# Designing a minibinder for a bacterial MIP18 family-like protein

The surface this binder covers on its target, a bacterial MIP18 family-like domain-containing protein, combines loops with short helical stretches. It offers acidic side chains, hydrophobic ones including a tryptophan, and exposed backbone. All structures and outcomes here are computed, and none has been measured.

Target sequence: MTKKAKQFPVPPEQRTQPYWALLNNVIDPELGVGIVDLGLIYDVDIKDGCVEITMTFTSMGCPVGPSIIAQVEEVAEEIPDVEKVSINLVWEPAWTADRMNPDVRAMLAI

Starting binder, 79 residues: SVSAADLEEVYREILRIIREEGLSREVIEFFLRNVIGDNAYYDEEDGEFYFEGTAEQLRRLLRKLRRIRRLRRIARANQ

Backbone model:
């Protein structure tokens, strides 16, 4: 029996490693909510000291996008044994509210 | 300095969004507390909110509520 295949995007219930909480320290400035709880981080892949973070935004042309990406890079450097950080910005699959932390989704009535 | 008419327009737009989106007391109080603080509250009986604060705080509240409305629209479109 092989290991359980990792889902993409990683659903809320599978965001269990400490680096998910670390990345959630990057806050959407208008909502005051962490970007992991908003469902913006699709995957974190760590191999040989290289962290590849796959992420999205709720729509193209997000004006705070570059600032958020810079903060993700900065925070990801704090992950133990990280030598290099790479950001994959993707638009497929599209963001949906089901990617949000369910408790945060309920609080914001989304 | 911001005119009284401009502030009233911001206040009315906030109320319009609250009503159009059917936001719960819990959501309304979350944003009131986070943006304005303890000097703001929502009165369920009259459907209005009351505050002591700055024009900038009120505009920030409007921006947050517009973001919520936009996210709800995107969520429905992507179902």
């Amino acid at each position: 029996m092989t290991k359980k295949a990792k889902q993409f995007p990683v659903p809320p219930e599978q965001r269990t490693q400490p680096y998910w909480a670390l990345l959630n320290n990057v806050i959407d400035p208008e909502l005051g909510v962490g970007i992991v709880d908003l469902g913006l981080i699709y995957d974190v892949d760590i191999k040989d000291g290289c962290v590849e973070i796959t992420m999205t935004f709720t729509s193209m042309g997000c004006p705070v996008g570059p600032s958020i990406i810079a903060q993700v890079e900065e925070v990801a450097e704090e992950i133990p044994d990280v030598e290099k950080v790479s950001i994959n910005l993707v638009w497929e699959p599209a963001w949906t509210a089901d990617r949000m932390n369910p408790d945060v989704r309920a609080m914001l009535a989304i | 300095s911001v005119s009284a008419a401009d502030l009233e327009e911001v206040y009315r737009e906030i109320l319009r969004i609250i009503r159009e989106e059917g936001l719960s007391r819990e959501v309304i109080e979350f944003f009131l507390r986070n943006v304005i603080g303890d000097n703001a509250y929502y009165d369920e009986e009259d459907g209005e909110f009351y505050f002591e604060g700055t024009a900038e705080q009120l505009r920030r509240l409007l921006r947050k509520l517009r973001r919520i409305r936009r996210l709800r629209r995107i969520a429905r479109a992507n179902q």

Each candidate edits the running best and is compared with it. Edited positions always belong to the binder, and target residues are identified as such.

## 1. p.Ile68Gly

Q: Ile68, in binder helix 3, packs against target Leu31, Leu108 and Ile110. What does p.Ile68Gly do?

A: Predicted affinity decreases, and the binder cannot be placed with confidence. Glycine probably costs both hydrophobic contact and helix stability. The starting design remains the running best.

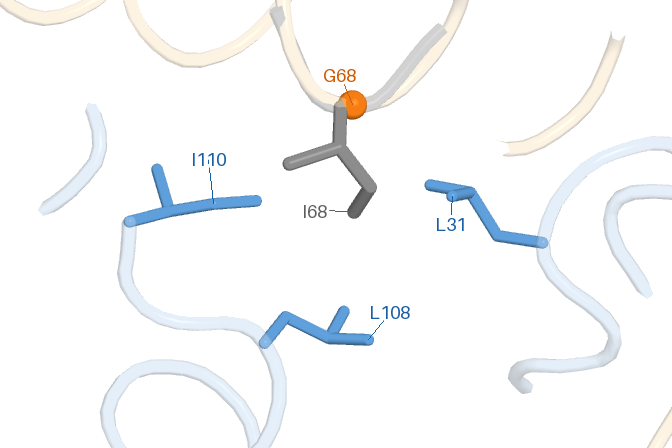
The p.Ile68Gly edit beside target Leu31, Leu108 and Ile110, with the old side chain gray, the new one orange and target residues blue. These views use one predicted model apiece and draw its polar contacts as dashes; the text follows the consensus of the predictions, so the two can differ.

## 2. p.Arg67Leu and p.Arg72Ser

Q: In helix 3, Arg67 forms salt bridges with target Asp28 and Glu30 and touches target Leu31. Arg72 hydrogen-bonds to the target's Ala109 backbone and rests against its Ile110. What follows from p.Arg67Leu with p.Arg72Ser?

A: Predicted affinity decreases sharply, leaving no reliable pose. Two positive charges disappear together, so their roles cannot be separated here.

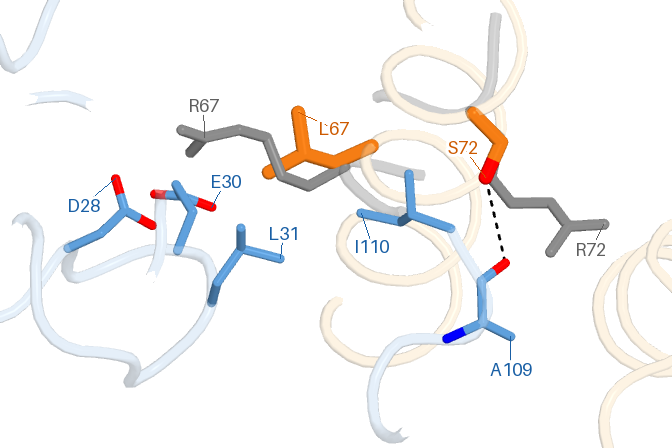
The p.Arg67Leu and p.Arg72Ser edits with target Asp28, Glu30, Leu31, Ala109 and Ile110.

## 3. p.Phe30Tyr

Q: Phe30, in helix 2, lies against target Met107. How does p.Phe30Tyr fare?

A: Predicted affinity is essentially unchanged, and the edit is not kept. Tyrosine makes the same contact, presumably because the ring is preserved.

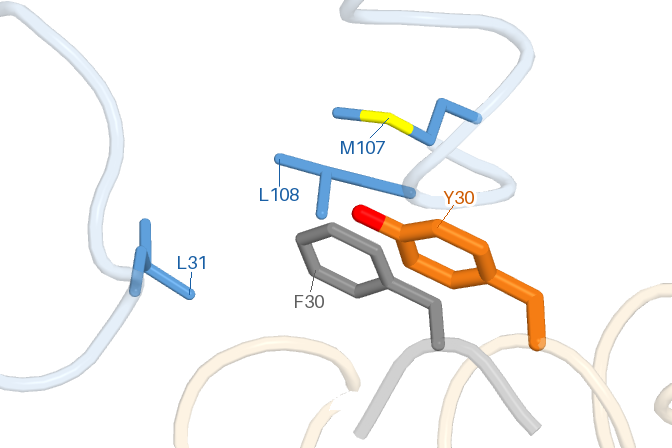
The p.Phe30Tyr edit near target Leu31, Met107 and Leu108.

## 4. p.Arg72Phe

Q: Arg72 meets the target's Ala109 backbone and Ile110. What happens with p.Arg72Phe?

A: A large decrease in predicted affinity follows, and the pose becomes uncertain. Phenylalanine offers hydrophobic surface but neither charge nor a side-chain hydrogen-bond donor, which may be what this spot needs.

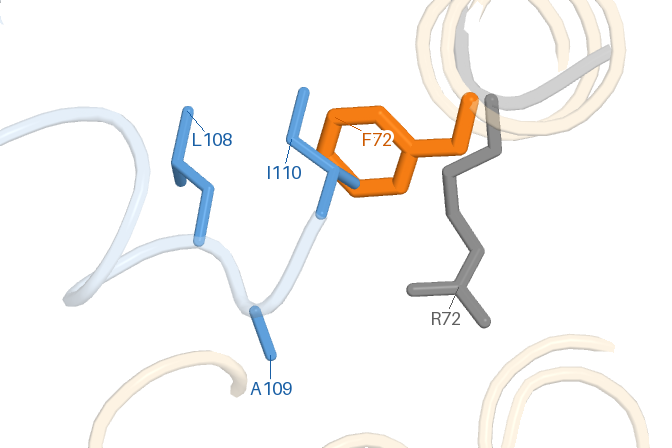
The p.Arg72Phe edit near target Leu108, Ala109 and Ile110.

## 5. p.Arg72Ile

Q: What if the same arginine, beside target Ala109 and Ile110, gives way to a smaller, branched residue in p.Arg72Ile?

A: Predicted affinity decreases steeply, with no dependable placement. The ring's bulk is therefore unlikely to be the whole problem, and the missing arginine is the common factor.

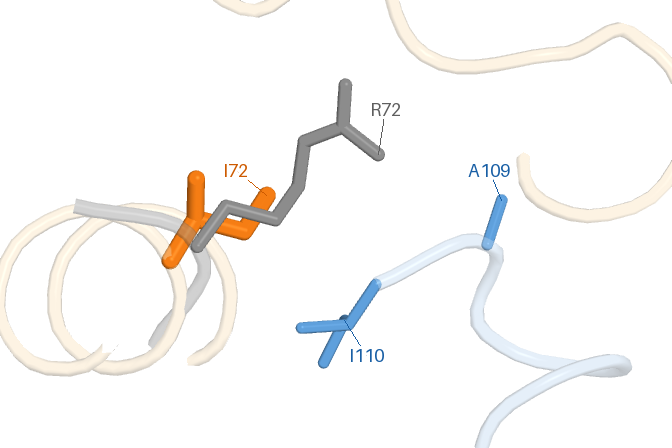
The p.Arg72Ile edit beside target Ala109 and Ile110.

## 6. p.Val27Tyr and p.Arg72Glu

Q: Val27, in helix 2, touches target Ala109, whose backbone bonds to Arg72. What comes of p.Val27Tyr with p.Arg72Glu?

A: Predicted affinity decreases greatly, and no convincing complex emerges. Reversing the charge at 72 could suffice, given the earlier substitutions there, so the tyrosine's effect is unknown.

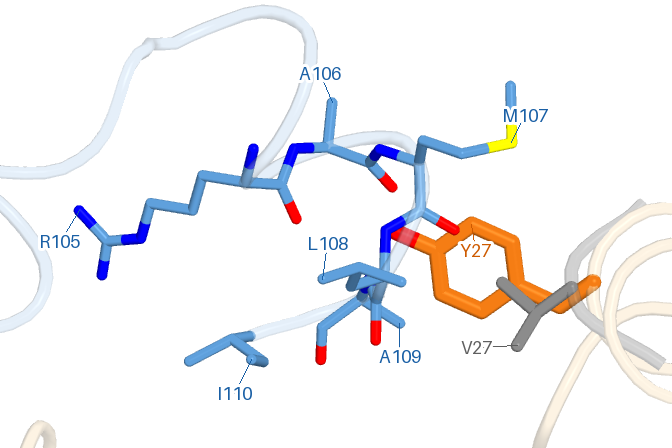
The p.Val27Tyr edit, overlaid on the earlier design's pose, beside target Arg105 through Ile110.

## 7. p.Lys64Trp and p.Arg67Val

Q: Lys64, in helix 3, grazes target Glu30 and Leu31, while Arg67 pairs with target Asp28 and Glu30. How do p.Lys64Trp and p.Arg67Val fare?

A: The pair decreases predicted affinity and leaves the pose in doubt. Losing positive charge beside an acidic loop is a plausible cause, though the bulky tryptophan may also contribute.

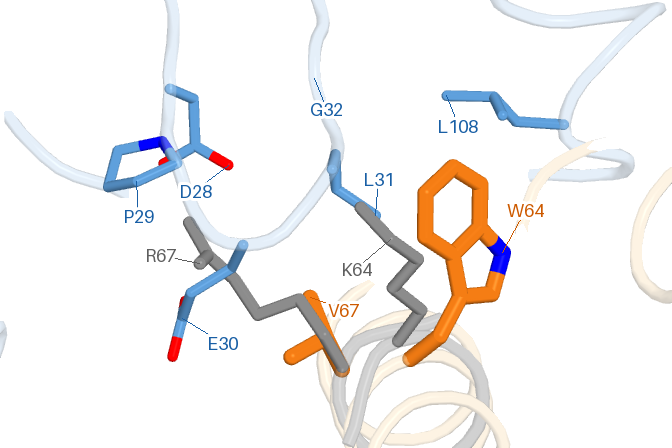
The p.Lys64Trp and p.Arg67Val edits near target Asp28 through Gly32 and Leu108.

## 8. p.Ala75Tyr and p.Asn78Met

Q: Late in helix 3, Ala75 brushes target Trp95, Ala97 and Ile110. Asn78 hydrogen-bonds to the target's Trp95 backbone and touches its Thr96. What do p.Ala75Tyr and p.Asn78Met do?

A: Predicted affinity decreases markedly, without a trustworthy pose. Tyrosine may crowd the interface, and methionine cannot replace asparagine's polar contact. Either or both could be responsible.

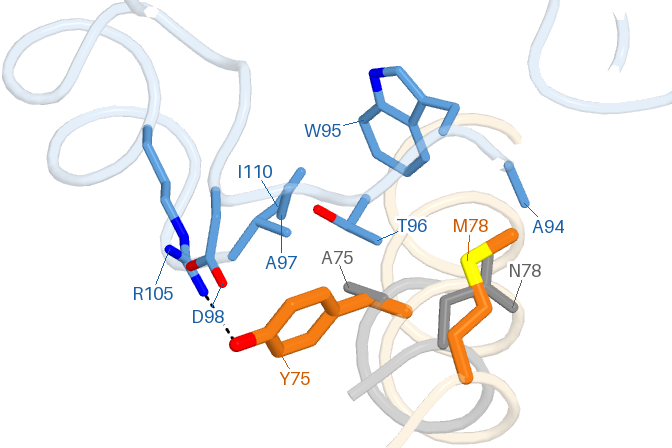
The p.Ala75Tyr and p.Asn78Met edits near target Trp95, Thr96, Ala97 and Ile110.

## 9. p.Leu71Asp

Q: Leu71, in helix 3, sits against target Thr58, Trp95 and Ile110. What is the effect of p.Leu71Asp?

A: The decrease in predicted affinity is large, and the binder's position is unresolved. Burying a carboxylate among these largely nonpolar neighbors would probably be costly.

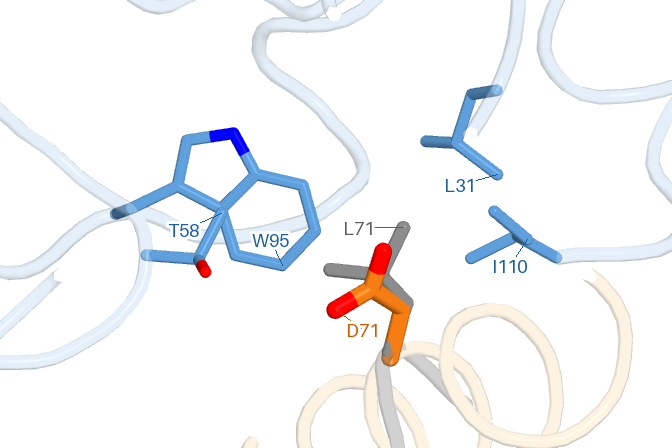
The p.Leu71Asp edit, overlaid on the earlier design's pose, with target Leu31, Thr58, Trp95 and Ile110.

## 10. p.Phe31Val

Q: Binder Phe31, in helix 2, contacts target Leu108. What does p.Phe31Val change?

A: Predicted affinity holds about level, so phenylalanine stays. Valine makes no consistent target contact, Ile68 leaves target Leu31 and Leu108, and Ile74 leaves target Thr58. Lys64 may compensate by packing against target Leu31 and bonding to its backbone.

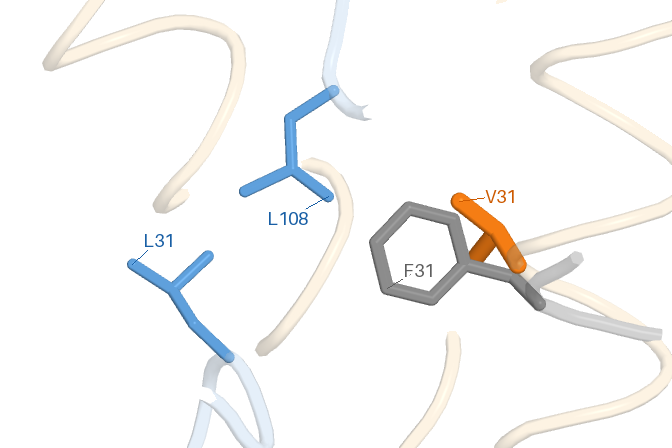
The p.Phe31Val edit near target Leu31 and Leu108.

## 11. p.Val27Asn

Q: Val27 lies against target Ala109. What happens when p.Val27Asn puts an amide there?

A: Predicted affinity increases greatly, making this the running best. Asn27 still touches target Ala109, while Ile68 draws away from target Leu31 and Leu108. These contacts do not explain the gain, although an amide may suit the nearby target backbone.

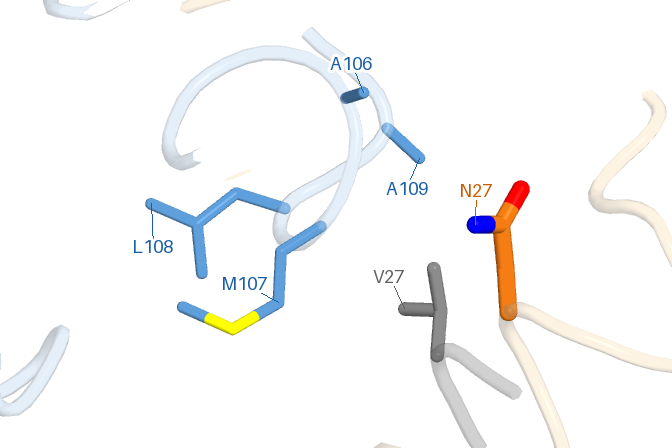
The p.Val27Asn edit beside target Ala106, Met107, Leu108 and Ala109.

## 12. p.Asn27Asp and p.Ile74Lys

Q: Asn27 touches target Ala109, and Ile74, in helix 3, packs against target Thr58 and Trp95. What results from p.Asn27Asp with p.Ile74Lys?

A: Predicted affinity hardly moves, and neither edit is kept. Asp27 retains its contact, while Lys74 lies along target Trp95 and bonds to the target's Thr58 backbone. Arg67 also bonds to that threonine, but Asn78 loses its hydrogen bond. Gains and losses may cancel.

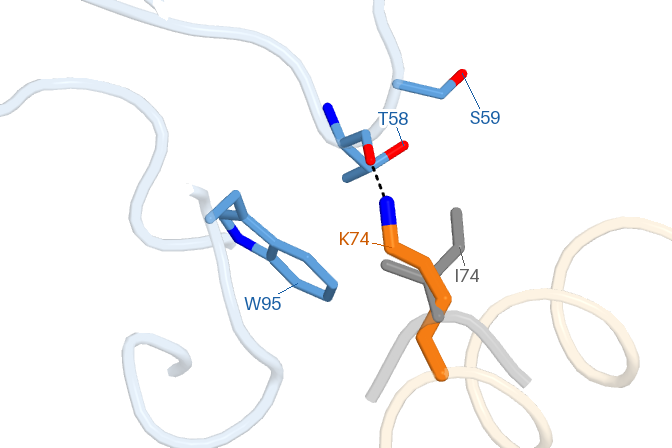
The p.Ile74Lys edit near target Thr58, Ser59 and Trp95.

## 13. p.Ile68Val

Q: Ile68 now only skims target Leu31, Leu108 and Ile110. How does p.Ile68Val compare?

A: There is no appreciable change in predicted affinity, and isoleucine stays. Valine skims the same residues. Elsewhere, Lys64 reaches target Leu31, Arg70 bonds to target Ser59 and Asn78 leaves target Thr96. A modest trim seems tolerable here, whereas glycine was not in the starting design.

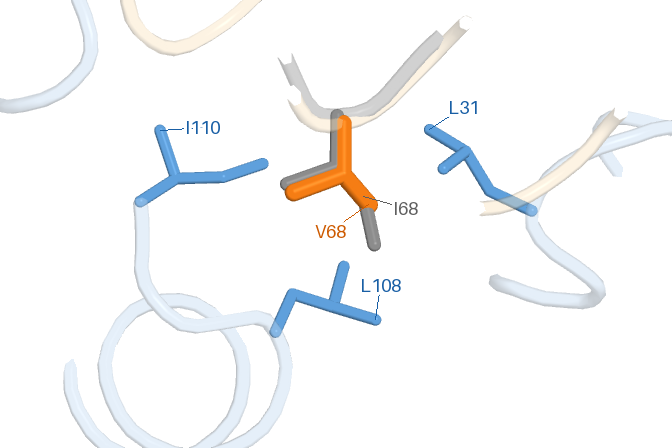
The p.Ile68Val edit beside target Leu31, Leu108 and Ile110.

## 14. p.Ile68Val and p.Asn78Met

Q: Ile68 lightly touches its hydrophobic neighbors, and Asn78 meets the target's Trp95 backbone and Thr96. What if p.Ile68Val accompanies p.Asn78Met?

A: Predicted affinity decreases. Met78 touches target Thr96 without the hydrogen bond, and Ile74 leaves target Thr58. Since valine alone is neutral, methionine is the likely cause. Candidate 12 loses that bond without a net penalty, so the bond may be only part of the explanation.

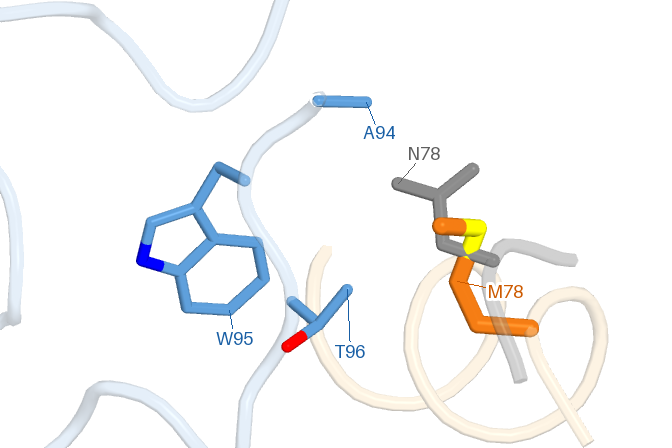
The p.Asn78Met edit near target Ala94, Trp95 and Thr96.

## 15. p.Leu71Phe

Q: Leu71 nestles among target Thr58, Trp95 and Ile110. What does the larger side chain of p.Leu71Phe do?

A: Predicted affinity decreases substantially, and the binder shifts. Phe71 reaches target Leu31, Leu38, Trp95, Met100, Leu108 and Ile110, but Arg67 loses its salt bridges to target Asp28 and Glu30. The ring apparently gains packing by pulling the rest of the interface out of register.

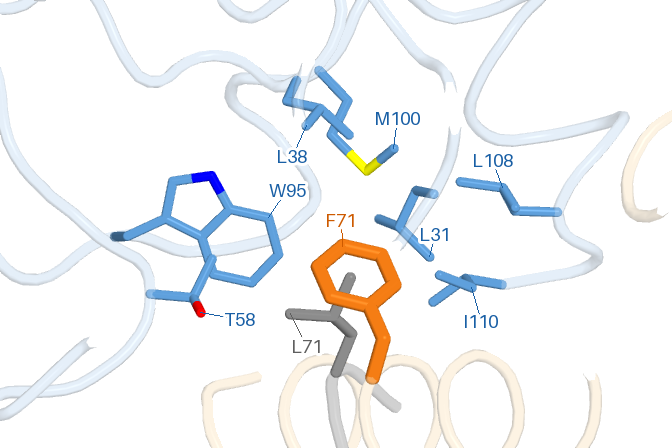
The p.Leu71Phe edit among target Leu31, Leu38, Thr58, Trp95, Met100, Leu108 and Ile110.

## 16. p.Ser24Pro and p.Phe30Tyr

Q: Ser24, in a binder loop, has no lasting target contact, and Phe30 rests on target Met107. How do p.Ser24Pro and p.Phe30Tyr fare?

A: Predicted affinity increases, and both edits join Asn27 in the running best. Pro24 stays off the target, Tyr30 keeps its contact, and Asn27 gains a hydrogen bond to the target's Met107 backbone. Proline may stiffen the approach to helix 2. However, tyrosine alone was tested only before Asn27 arrived, so neither edit can take sole credit.

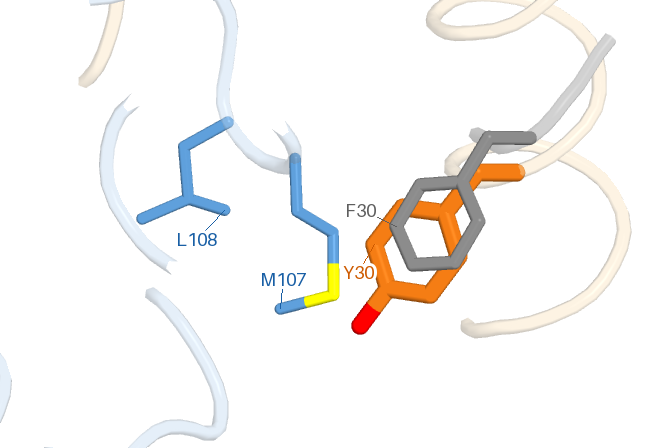
The p.Phe30Tyr edit beside target Met107 and Leu108.

## 17. p.Tyr30Arg

Q: Tyr30 leans on target Met107. What is the result of p.Tyr30Arg?

A: Predicted affinity stays much the same, and tyrosine is retained. Arg30 also packs against target Met107, while Asn78 loses its backbone bond. Arginine's long stem can apparently stand in for a ring here.

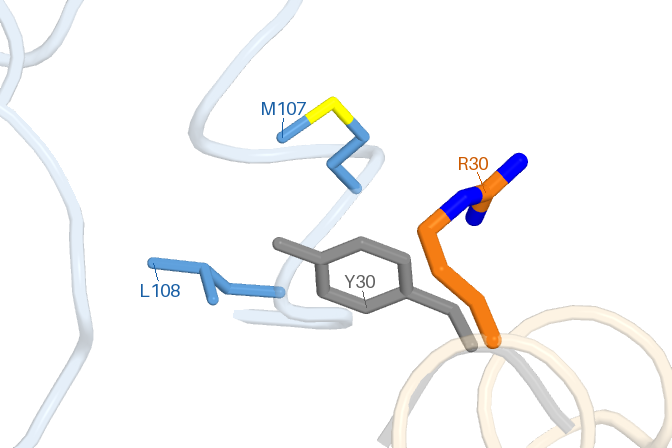
The p.Tyr30Arg edit beside target Met107 and Leu108.

## 18. p.Arg72Ala

Q: Arg72 still bonds to the target's Ala109 backbone and contacts its Ile110. What does p.Arg72Ala do to this running best?

A: It brings a large decrease in predicted affinity. Ala72 scarcely reaches target Ile110, and Asn27 loses its bonds to the target's Ala106 and Met107 backbone, along with its Ala109 contact. New packing by binder Leu23, Ile68 and Ala75 does not compensate. Arginine may hold the target's tail where Asn27 can meet it.

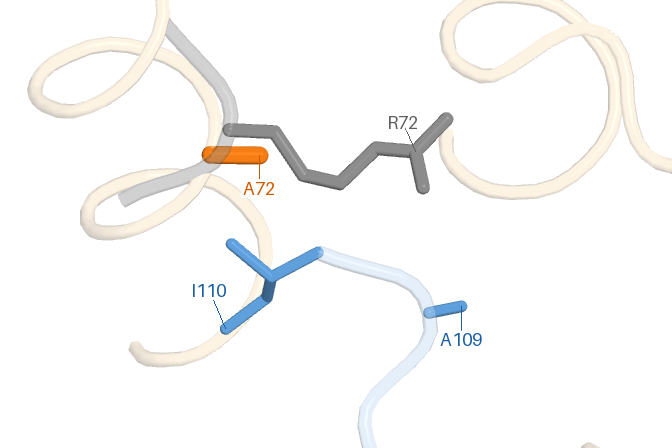
The p.Arg72Ala edit beside target Ala109 and Ile110.

## 19. p.Asn34Val and p.Arg60Ala

Q: Neither Asn34 in helix 2 nor Arg60 in helix 3 consistently touches the target. What follows from p.Asn34Val with p.Arg60Ala?

A: Predicted affinity is about the same, and neither edit is carried forward. Both positions remain off the interface, which probably explains the result, although Lys64 gains a bond to the target's Glu30 backbone.

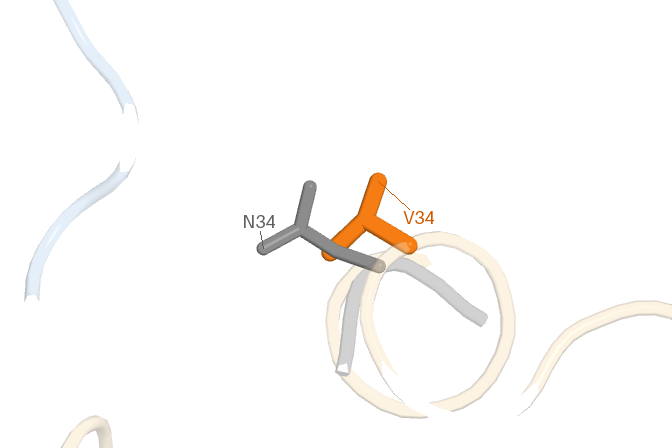
The p.Asn34Val edit, with no target residue close enough to be drawn.

## The overall best

Candidate 16 is the overall best, carrying p.Ser24Pro, p.Val27Asn and p.Phe30Tyr. Its predicted affinity is far above the starting design's, and its interface is modelled with confidence.

Final binder: SVSAADLEEVYREILRIIREEGLPRENIEYFLRNVIGDNAYYDEEDGEFYFEGTAEQLRRLLRKLRRIRRLRRIARANQ

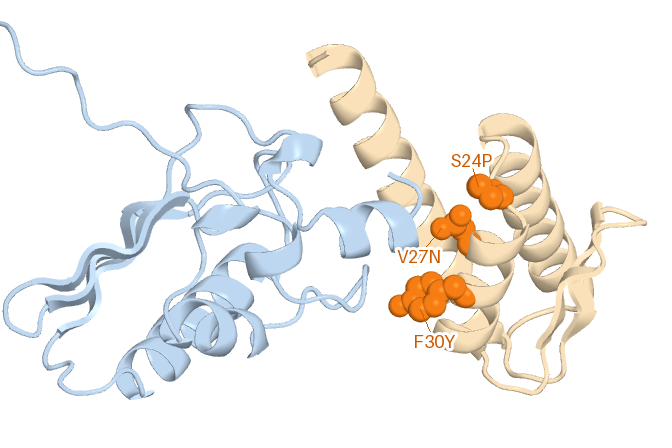
The final complex, with the target pale blue, the binder pale orange and side chains that differ from the start shown as orange spheres.

## What this target wants

The predictions favor a helix 3 with a snug hydrophobic center flanked by arginines. Leu71 fits against target Thr58, Trp95 and Ile110. Arg72 bonds to the target's Ala109 backbone, and every candidate replacing it fares much worse. Arg67 pairs with target Asp28 and Glu30, though it is never edited alone. Farther along, Ile74 and Asn78 meet target Trp95.

On helix 2, the predictions favor a small polar residue at 27, where asparagine bonds to the target's Ala106 and Met107 backbone in the final design. Pro24 with Tyr30 adds a further predicted gain. Position 30 accepts an aromatic ring or arginine against target Met107, and positions 31 and 68 each tolerate valine.

The predictions argue against replacing Arg72, putting aspartate or phenylalanine at 71, and using glycine at 68 or methionine at 78. Extra hydrophobic contact is not favored when it comes at the expense of the surrounding salt bridges.